# Antibody Fv variants against a staphylococcal SA1788 family protein

The target was the SA1788 family PVL leukocidin-associated protein from Staphylococcus.

Target sequence: MTSKNKKRKYEKISQFESECLEKNGITKRLFYERVTRGWSREDAMTKPTKKRTSKSEEEKKLMTVNGIDDKTFRQRVYRKMDRKEAATRPKRRYNYKKD

Starting Fv, numbered sequentially along each chain: VH: QVQLVQSGAEVKKPGASVKVSCKASGYTFTKYEINWVRQATGQGLEWMGWMNLNNIKTGYAQKFQGRVTMTRNTSISTAYMELSSLRSEDTAVYYCARSPGYISLGDDIAMDVWGQGTTVTVSS VL: QSVLTQPPSVSAAPGQKVTISCSGSSSNIAGYDVYWYQQLPGTAPKLLIYSDDERPSGIPDRFSGSKSGTSATLGITGLQTGDEADYYCGTIPNSGDFEQVFGGGTKLTVL

Predicted starting complex, target first:
């Protein structure tokens, strides 16, 4: 919600729409942002977000053993690393200081 | 020395496409990612997307999804960004910039080497 | 448009200190690395700070970065006229559409 003074032409979220958003894991904030960007209400409440990153019990165990935090895992998977590799590859900082 | 050298300025009409090149030298091209970032006159920086130069995976900003294509030619160490269906709002300087990425060299994505920029003007 | 808010401009005299803020949220700045870029007039951006507070090679220690909660700060001490530039913070926001973003930029004027 970026502008409070400019009333957008939005109907309240109906009970049906609210149930759909919950079912699809889409927040009301994201829904209104999508409608503001010009999406139909149906698309705004149904199109999936980019990857919900639910972790399997196996992945959670791998992350714990290898010291991989949630932030690192999510970023790796978003950057399209294989999930097992994302859960196991040691965190490594790139040396921007080397000449 | 490490550098990125971009193709020259382009003038295009609305509805056309533009393809900007970015030639790398002084480092192992395929070990890095290339990002594309644009900047309209007097405006801020806008990230357009990245490409992993080893495995060719890409991630595009949603604003450009469907209009942008990033490719590369490893034999000449060159990355490309093509933007289609140009509009006047696409008038900007387009930069390529390398980063190590979360896949290739580490978990850092800061862009440490930038090309000189390519001005693309879209006018009727 | 930008999910990261920077002041449009700041100014200070040579030799003084200035800070530039970058305000975000728990889903971006608090959870992800913050980077800073310097853009001198007419040039490409240059990496100034990475991983919240680290300097790459060639960046003097009068440039510093810090992060607290949902805000990041760039500090510049011993201001020089050559520091007059635009400064951008960057990070990865998390609103379900993961993308790298920049702040709107801050113009530093050295008077």
């Amino acid at each position: 919600m970026t502008s409070k003074n400019k009333k957008r032409k939005y109907e309240k979220i109906s009970q049906f729409e609210s149930e759909c958003l919950e079912k699809n894991g889409i927040t009301k904030r994201l829904f209104y942002e999508r409608v503001t960007r010009g999406w139909s209400r149906e698309d705004a409440m149904t199109k999936p977000t980019k990857k919900r990153t639910s972790k399997s019990e196996e992945e959670k165990k791998l992350m714990t053993v290898n010291g991989i935090d949630d932030k690192t895992f999510r970023q790796r998977v978003y950057r399209k690393m294989d999930r097992k590799e994302a859960a196991t590859r040691p965190k490594r900082r790139y040396n921007y200081k080397k000449d | 020395q490490v550098q990125l050298v971009q193709s020259g300025a382009e003038v295009k009409k609305p509805g056309a496409s533009v393809k900007v090149s970015c030639k790398a030298s002084g480092y192992t091209f395929t070990k890095y990612e290339i990002n594309w970032v644009r900047q309209a006159t007097g405006q801020g920086l806008e990230w357009m997307g990245w490409m992993n130069l080893n495995n060719i995976k890409t991630g595009y900003a949603q604003k450009f999804q469907g209009r942008v294509t990033m490719t590369r030619n490893t034999s000449i160490s060159t990355a490309y960004m093509e933007l289609s269906s140009l509009r006047s709002e696409d008038t900007a300087v387009y930069y390529c910039a390398r980063s190590p990425g979360y896949i290739s060299l580490g978990d850092d994505i800061a862009m440490d080497v930038w090309g000189q920029g390519t001005t693309v003007t879209v006018s009727s | 448009q930008s999910v990261l808010t920077q002041p449009p401009s700041v100014s200070a005299a040579p030799g003084q200190k200035v800070t530039i803020s970058c305000s975000g949220s728990s889903s971006n700045i608090a959870g992800y690395d913050v980077y800073w870029y310097q853009q001198l007039p007419g040039t490409a951006p240059k990496l100034l700070i990475y991983s919240d507070d680290e300097r790459p090679s060639g960046i003097p220690d009068r440039f510093s970065g810090s992060k607290s909660g949902t805000s990041a700060t760039l500090g510049i001490t011993g201001l020089q006229t050559g520091d007059e530039a635009d400064y951008y913070c960057g990070t990865i926001p998390n609103s379900g559409d993961f993308e790298q973003v920049f702040g709107g930029g801050t113009k530093l004027t050295v008077l």

All structures and binding effects described here are model predictions, not experimental findings.

## VL R55D

The predicted effect of VL R55D on binding was unfavorable, and the starting design remained the baseline. VL R55 had only grazed target K97. An aspartate might seem suited to a nearby lysine, but the variant could not be placed reliably on the target, so its contacts offered no explanation.

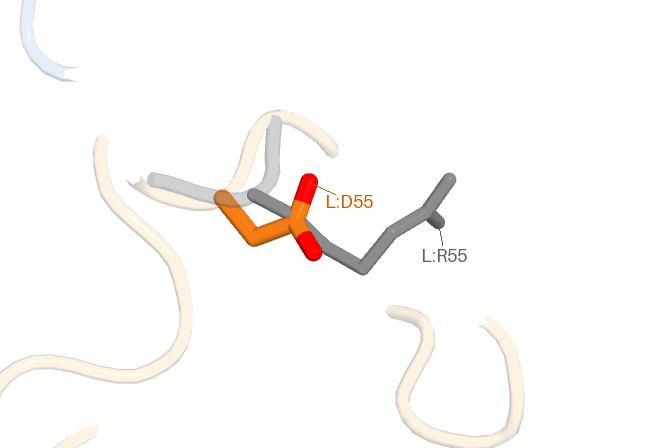
VL R55D laid onto the baseline pose, with the old side chain gray and the new one orange; target residues, blue in other close-ups, are too distant to appear. Throughout, dashed lines are the polar contacts of just the one model drawn; only those that persist from model to model count as bonds in the text.

## VH G106L

The binder was altered by VH G106L, and its modelled grip loosened. VH G106, in CDR-H3, had made no lasting target contact, and the leucine variant gave no dependable pose. The loop may need glycine's small size or backbone freedom here. Glycine was kept.

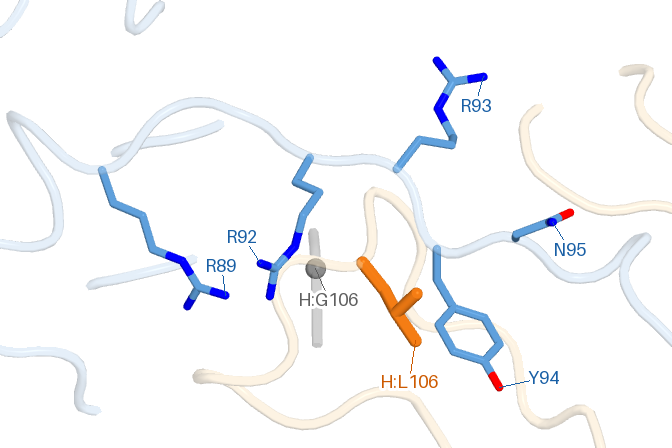
VH G106L laid onto the baseline pose, near target R89, R92, R93, Y94 and N95.

## VL F98M

In short, VL F98M was predicted to improve binding. In CDR-L3, the phenylalanine had rested against target Y78 and hydrogen-bonded to it through the backbone. Methionine only brushed target K50, R52, V77 and Y78, but neighboring VL E99 gained a salt bridge to target R37. Some contacts with target R93, K97 and D99 were lost. The flexible side chain may have let the loop settle better, although its own contacts did not account for the gain. This variant became the baseline.

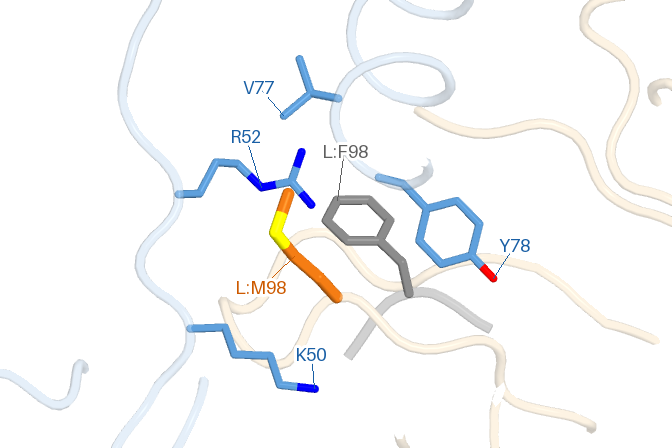
VL F98M with target K50, R52, V77 and Y78.

## VL S27Q

The computed effect of VL S27Q on binding was roughly neutral. Serine in CDR-L1 had skimmed target R29 and E33. Glutamine packed against R29, while VL S51 lost a hydrogen bond to target R93. The exchange brought no clear advantage and was not carried forward.

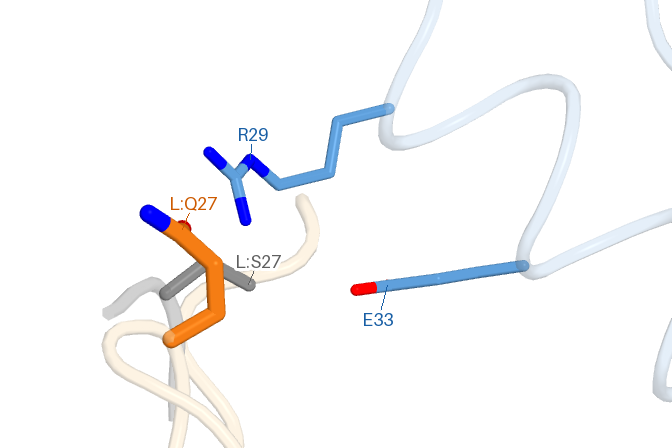
VL S27Q with target R29 and E33.

## VH D107G/VL S26T

With VH D107G/VL S26T, the binder's predicted hold weakened. VH D107 had tied CDR-H3 to the target through a salt bridge with R76 and hydrogen bonds to Q75, R79 and R92. Glycine kept only a glancing contact with Q75. VL T26 added a hydrogen bond to target R29, where serine had made no stable contact. Losing the aspartate was the more plausible cause, but neither edit was tested alone. Both were dropped.

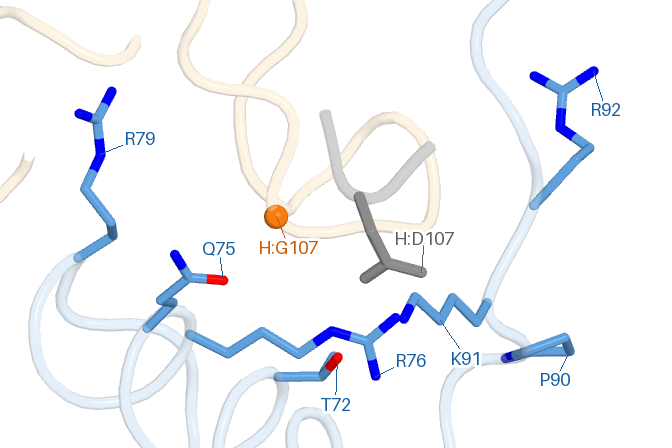
VH D107G with surrounding target residues, including Q75, R76, R79 and R92.

## VL S57P

For VL S57P, the predicted result was worse binding. The serine's backbone, in CDR-L2, had hydrogen-bonded to the backbones of target Y96 and K98. Proline lay against target Y96 and K97 without those bonds. It lacks an amide hydrogen and restricts the chain's shape, which probably spoiled the pairing. The baseline was unchanged.

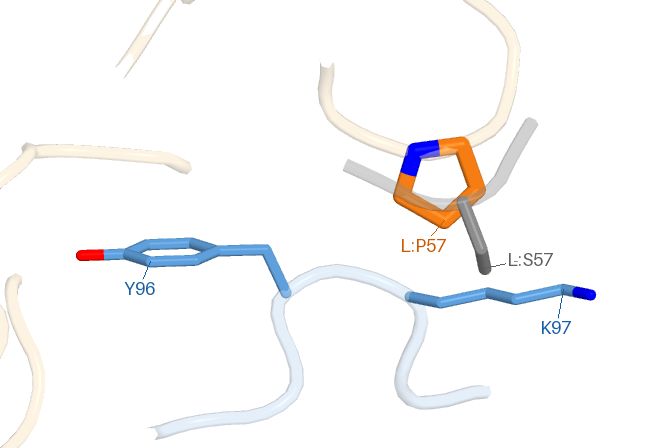
VL S57P with target Y96 and K97.

## VL P93D

VL P93D had a favorable predicted effect on binding and was carried forward. Neither residue at this CDR-L3 position touched the target consistently at this stage. Elsewhere, VL D33 gained a hydrogen bond to target Q75, VL D97 switched its salt bridge from target R34 to K47, and hydrogen bonds to target P48 and R93 disappeared. The benefit may have been indirect, from a freer loop or added negative charge near a very basic target.

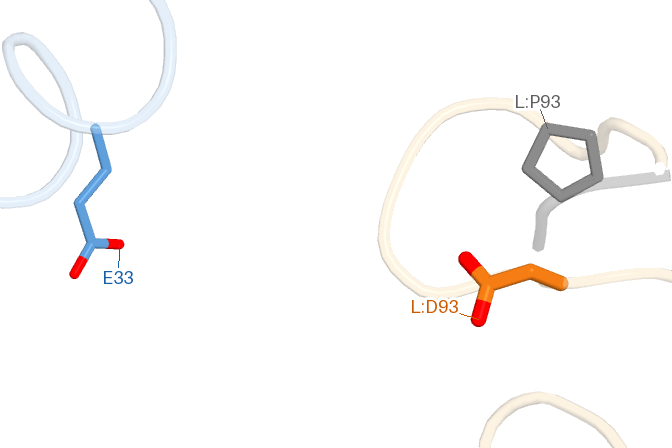
VL P93D with target E33.

## VH P100I

The binder received VH P100I, and its modelled grip loosened sharply. This CDR-H3 proline had sat against both target Y94 and Y96. Isoleucine kept the Y94 contact and a backbone hydrogen bond to target R79, but lost Y96. VH Y102 also came away from target R79 and M81, despite new contacts from its neighbors. Proline probably both shaped the loop and fitted the tyrosine pair, and it was retained.

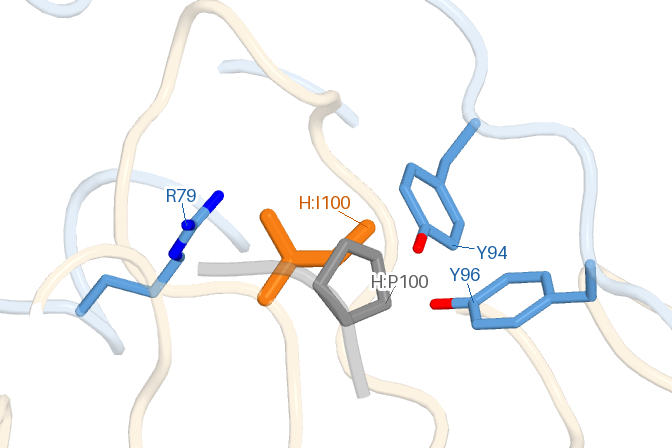
VH P100I with target R79, Y94 and Y96.

## VL M98W

The short version for VL M98W was that it was predicted to weaken binding. Tryptophan kept methionine's packing against target V77 and Y78 and also reached T53. However, VH W47 lost contact with target Y78, and VL D97 lost its salt bridge to target K47. As phenylalanine had also fared worse here, a flexible side chain seemed to suit this spot better than a rigid aromatic one. Methionine stayed.

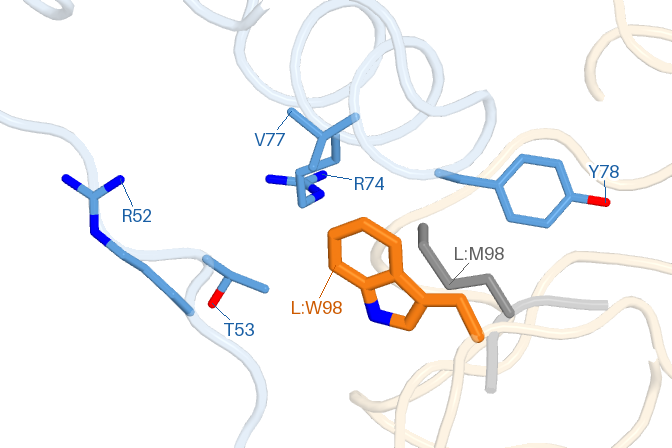
VL M98W with target R52, T53, R74, V77 and Y78.

## VL G31A/N94D

The computed effect of VL G31A/N94D on binding was favorable. In CDR-L1, alanine preserved glycine's backbone hydrogen bond to target R74 and added packing against it. In CDR-L3, asparagine had scarcely reached target K50, whereas aspartate lay against target K51 and formed a salt bridge with it. Both changes made chemical sense, but their contributions were not separated. The pair entered the baseline.

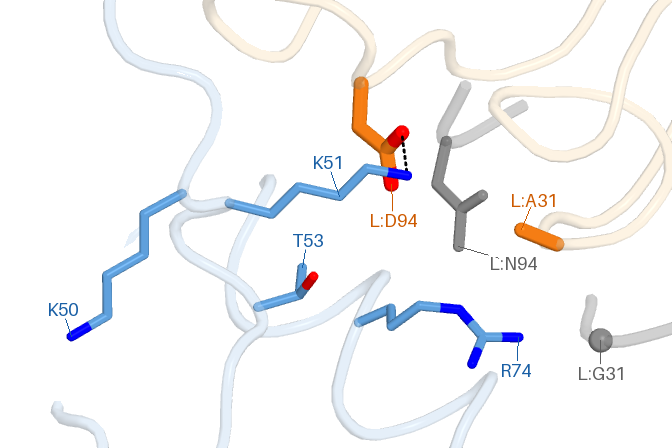
VL G31A/N94D with target K50, K51, T53 and R74.

## VH Y102M/VL D94W

After VH Y102M/VL D94W, the predicted hold was far weaker. VH Y102 had packed against target R79 and M81, while methionine merely grazed target R92. VL W94 gave up the salt bridge to target K51 and leaned on target R74 instead. The whole pose shifted, so this variant alone could not apportion the damage. Neither edit was kept.

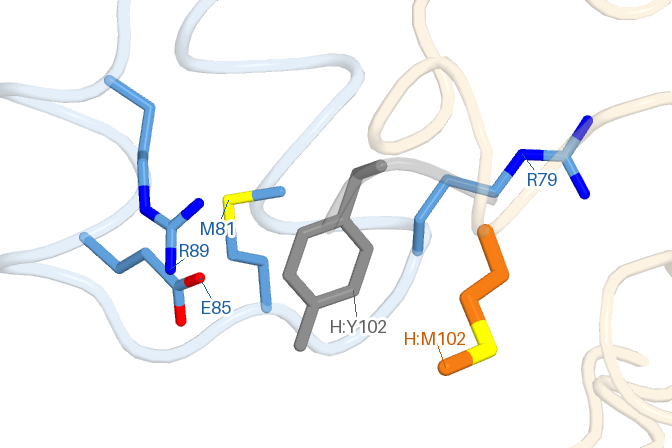
VH Y102M with target R79, M81, E85 and R89.

## VL D94W

On its own, VL D94W was predicted to make binding much worse. The salt bridge and packing with target K51 gave way to a faint contact with target K50. This edit was thus enough for a large loss, probably because a bulky neutral ring could not stand in for an acid among lysines. The separate cost of VH Y102M remained unknown, and the baseline stood.

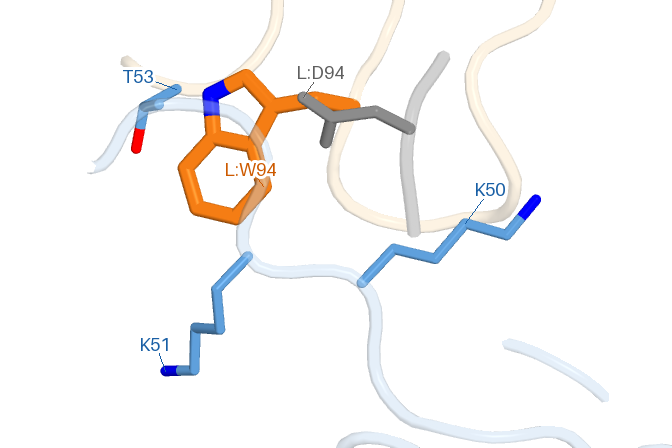
VL D94W with target K50, K51 and T53.

## VH P100S

The predicted effect of VH P100S on binding was strongly unfavorable. Serine added a hydrogen bond to target R79 and still touched target Y94, but, like isoleucine, lost Y96. Further along CDR-H3, VH L105 lost its bond to target R92 and VH D108 its packing against Y94. A small polar residue and a larger hydrophobic one had both fared badly, suggesting that the proline ring itself mattered. Proline stayed.

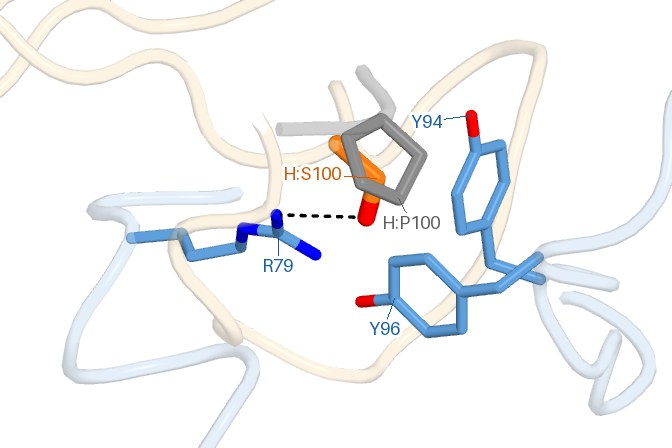
VH P100S with target R79, Y94 and Y96.

## VH E33R

The binder was altered by VH E33R, and its computed grip slackened greatly. The CDR-H1 glutamate had formed a salt bridge with target R79. The arginine variant yielded no trustworthy pose, plausibly because it turned that attraction into repulsion. The edit was discarded.

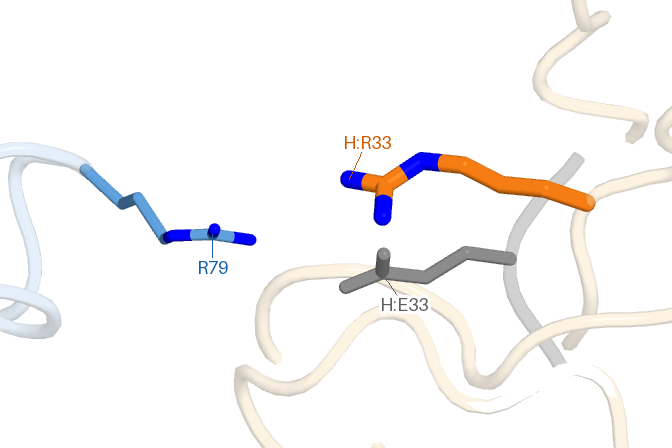
VH E33R with target R79.

## VL A31W

In brief, VL A31W was predicted to reduce binding. Tryptophan packed against target D70 and R74 but lacked the backbone hydrogen bond to R74 that both glycine and alanine had made. A new salt bridge from VL D94 to R74 apparently did not compensate. A small residue probably let the backbone approach more closely, and alanine was kept.

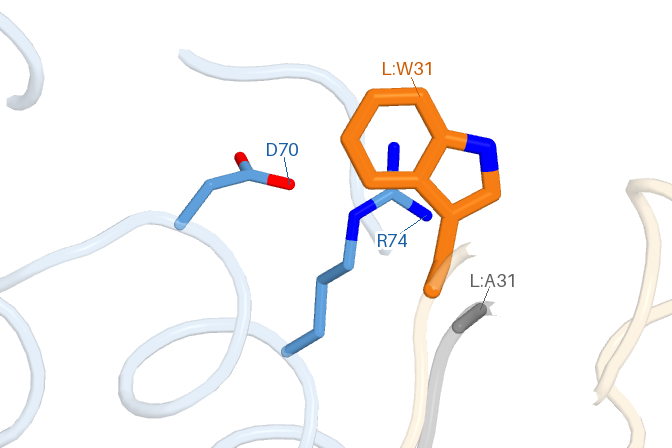
VL A31W with target D70 and R74.

## VH D112L/VL Q100F

VH D112L/VL Q100F had essentially no predicted effect on binding. VH L112 kept aspartate's packing against target Y96, lost its hydrogen bond to target Y94 and reached target D99. VL F100 only brushed target Y78, which glutamine had both packed against and hydrogen-bonded. A new salt bridge between VH R98 and target D99 may have offset the losses, though the individual effects were unresolved. The baseline was retained.

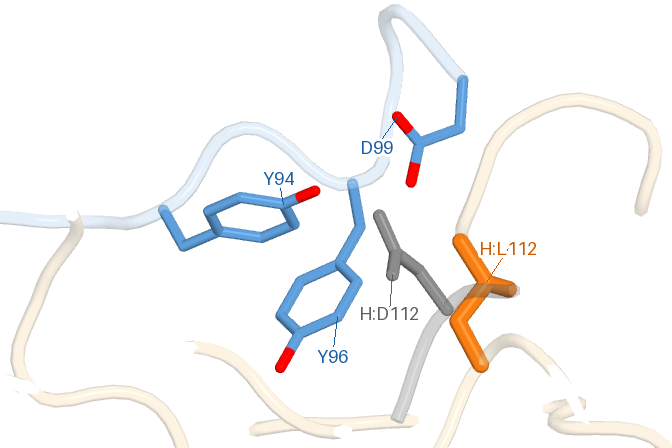
VH D112L with target Y94, Y96 and D99.

## The final design and the target's preferences

The best design carried VL G31A/P93D/N94D/F98M with VH unchanged. It was predicted to bind far better than the start, and its interface was modelled with confidence.

Final sequence: VH: QVQLVQSGAEVKKPGASVKVSCKASGYTFTKYEINWVRQATGQGLEWMGWMNLNNIKTGYAQKFQGRVTMTRNTSISTAYMELSSLRSEDTAVYYCARSPGYISLGDDIAMDVWGQGTTVTVSS VL: QSVLTQPPSVSAAPGQKVTISCSGSSSNIAAYDVYWYQQLPGTAPKLLIYSDDERPSGIPDRFSGSKSGTSATLGITGLQTGDEADYYCGTIDDSGDMEQVFGGGTKLTVL

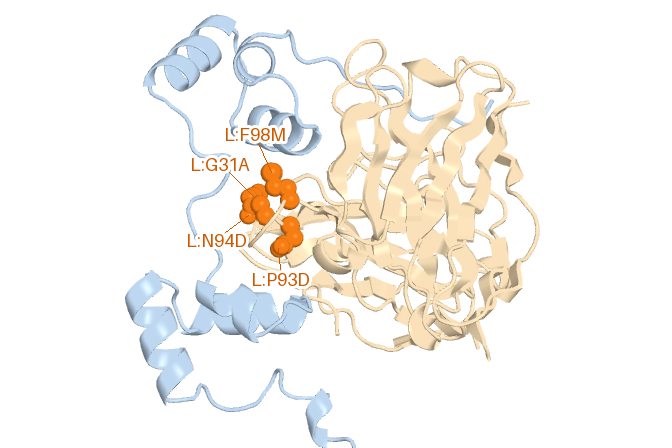
The final complex, with the target pale blue, the binder pale orange and the side chains that differ from the start as orange spheres.

The predictions favored acidic side chains facing this target's lysines and arginines: VH E33 at target R79, VL D94 at target K51 and, on less direct evidence, VH D107 at target R76. In the final model, VL D93 and E99 also paired with target R37. Added negative charge was not enough in itself, as VL R55D showed.

Around the target's tyrosines, the models preferred proline at VH 100, against Y94 and Y96, and flexible methionine at VL 98, against Y78. They also favored glycine at VH 106, a small residue at VL 31 and a backbone free to hydrogen-bond at VL 57. Changes at VL 27, and at VH 112 and VL 100 together, were tolerated without gain.

The predictions argued against reversing or removing a paired negative charge, putting proline into a backbone pairing, and placing tryptophan at VL 31, 94 or 98. Matched charges and well-fitting loops appeared to count for more than added bulk.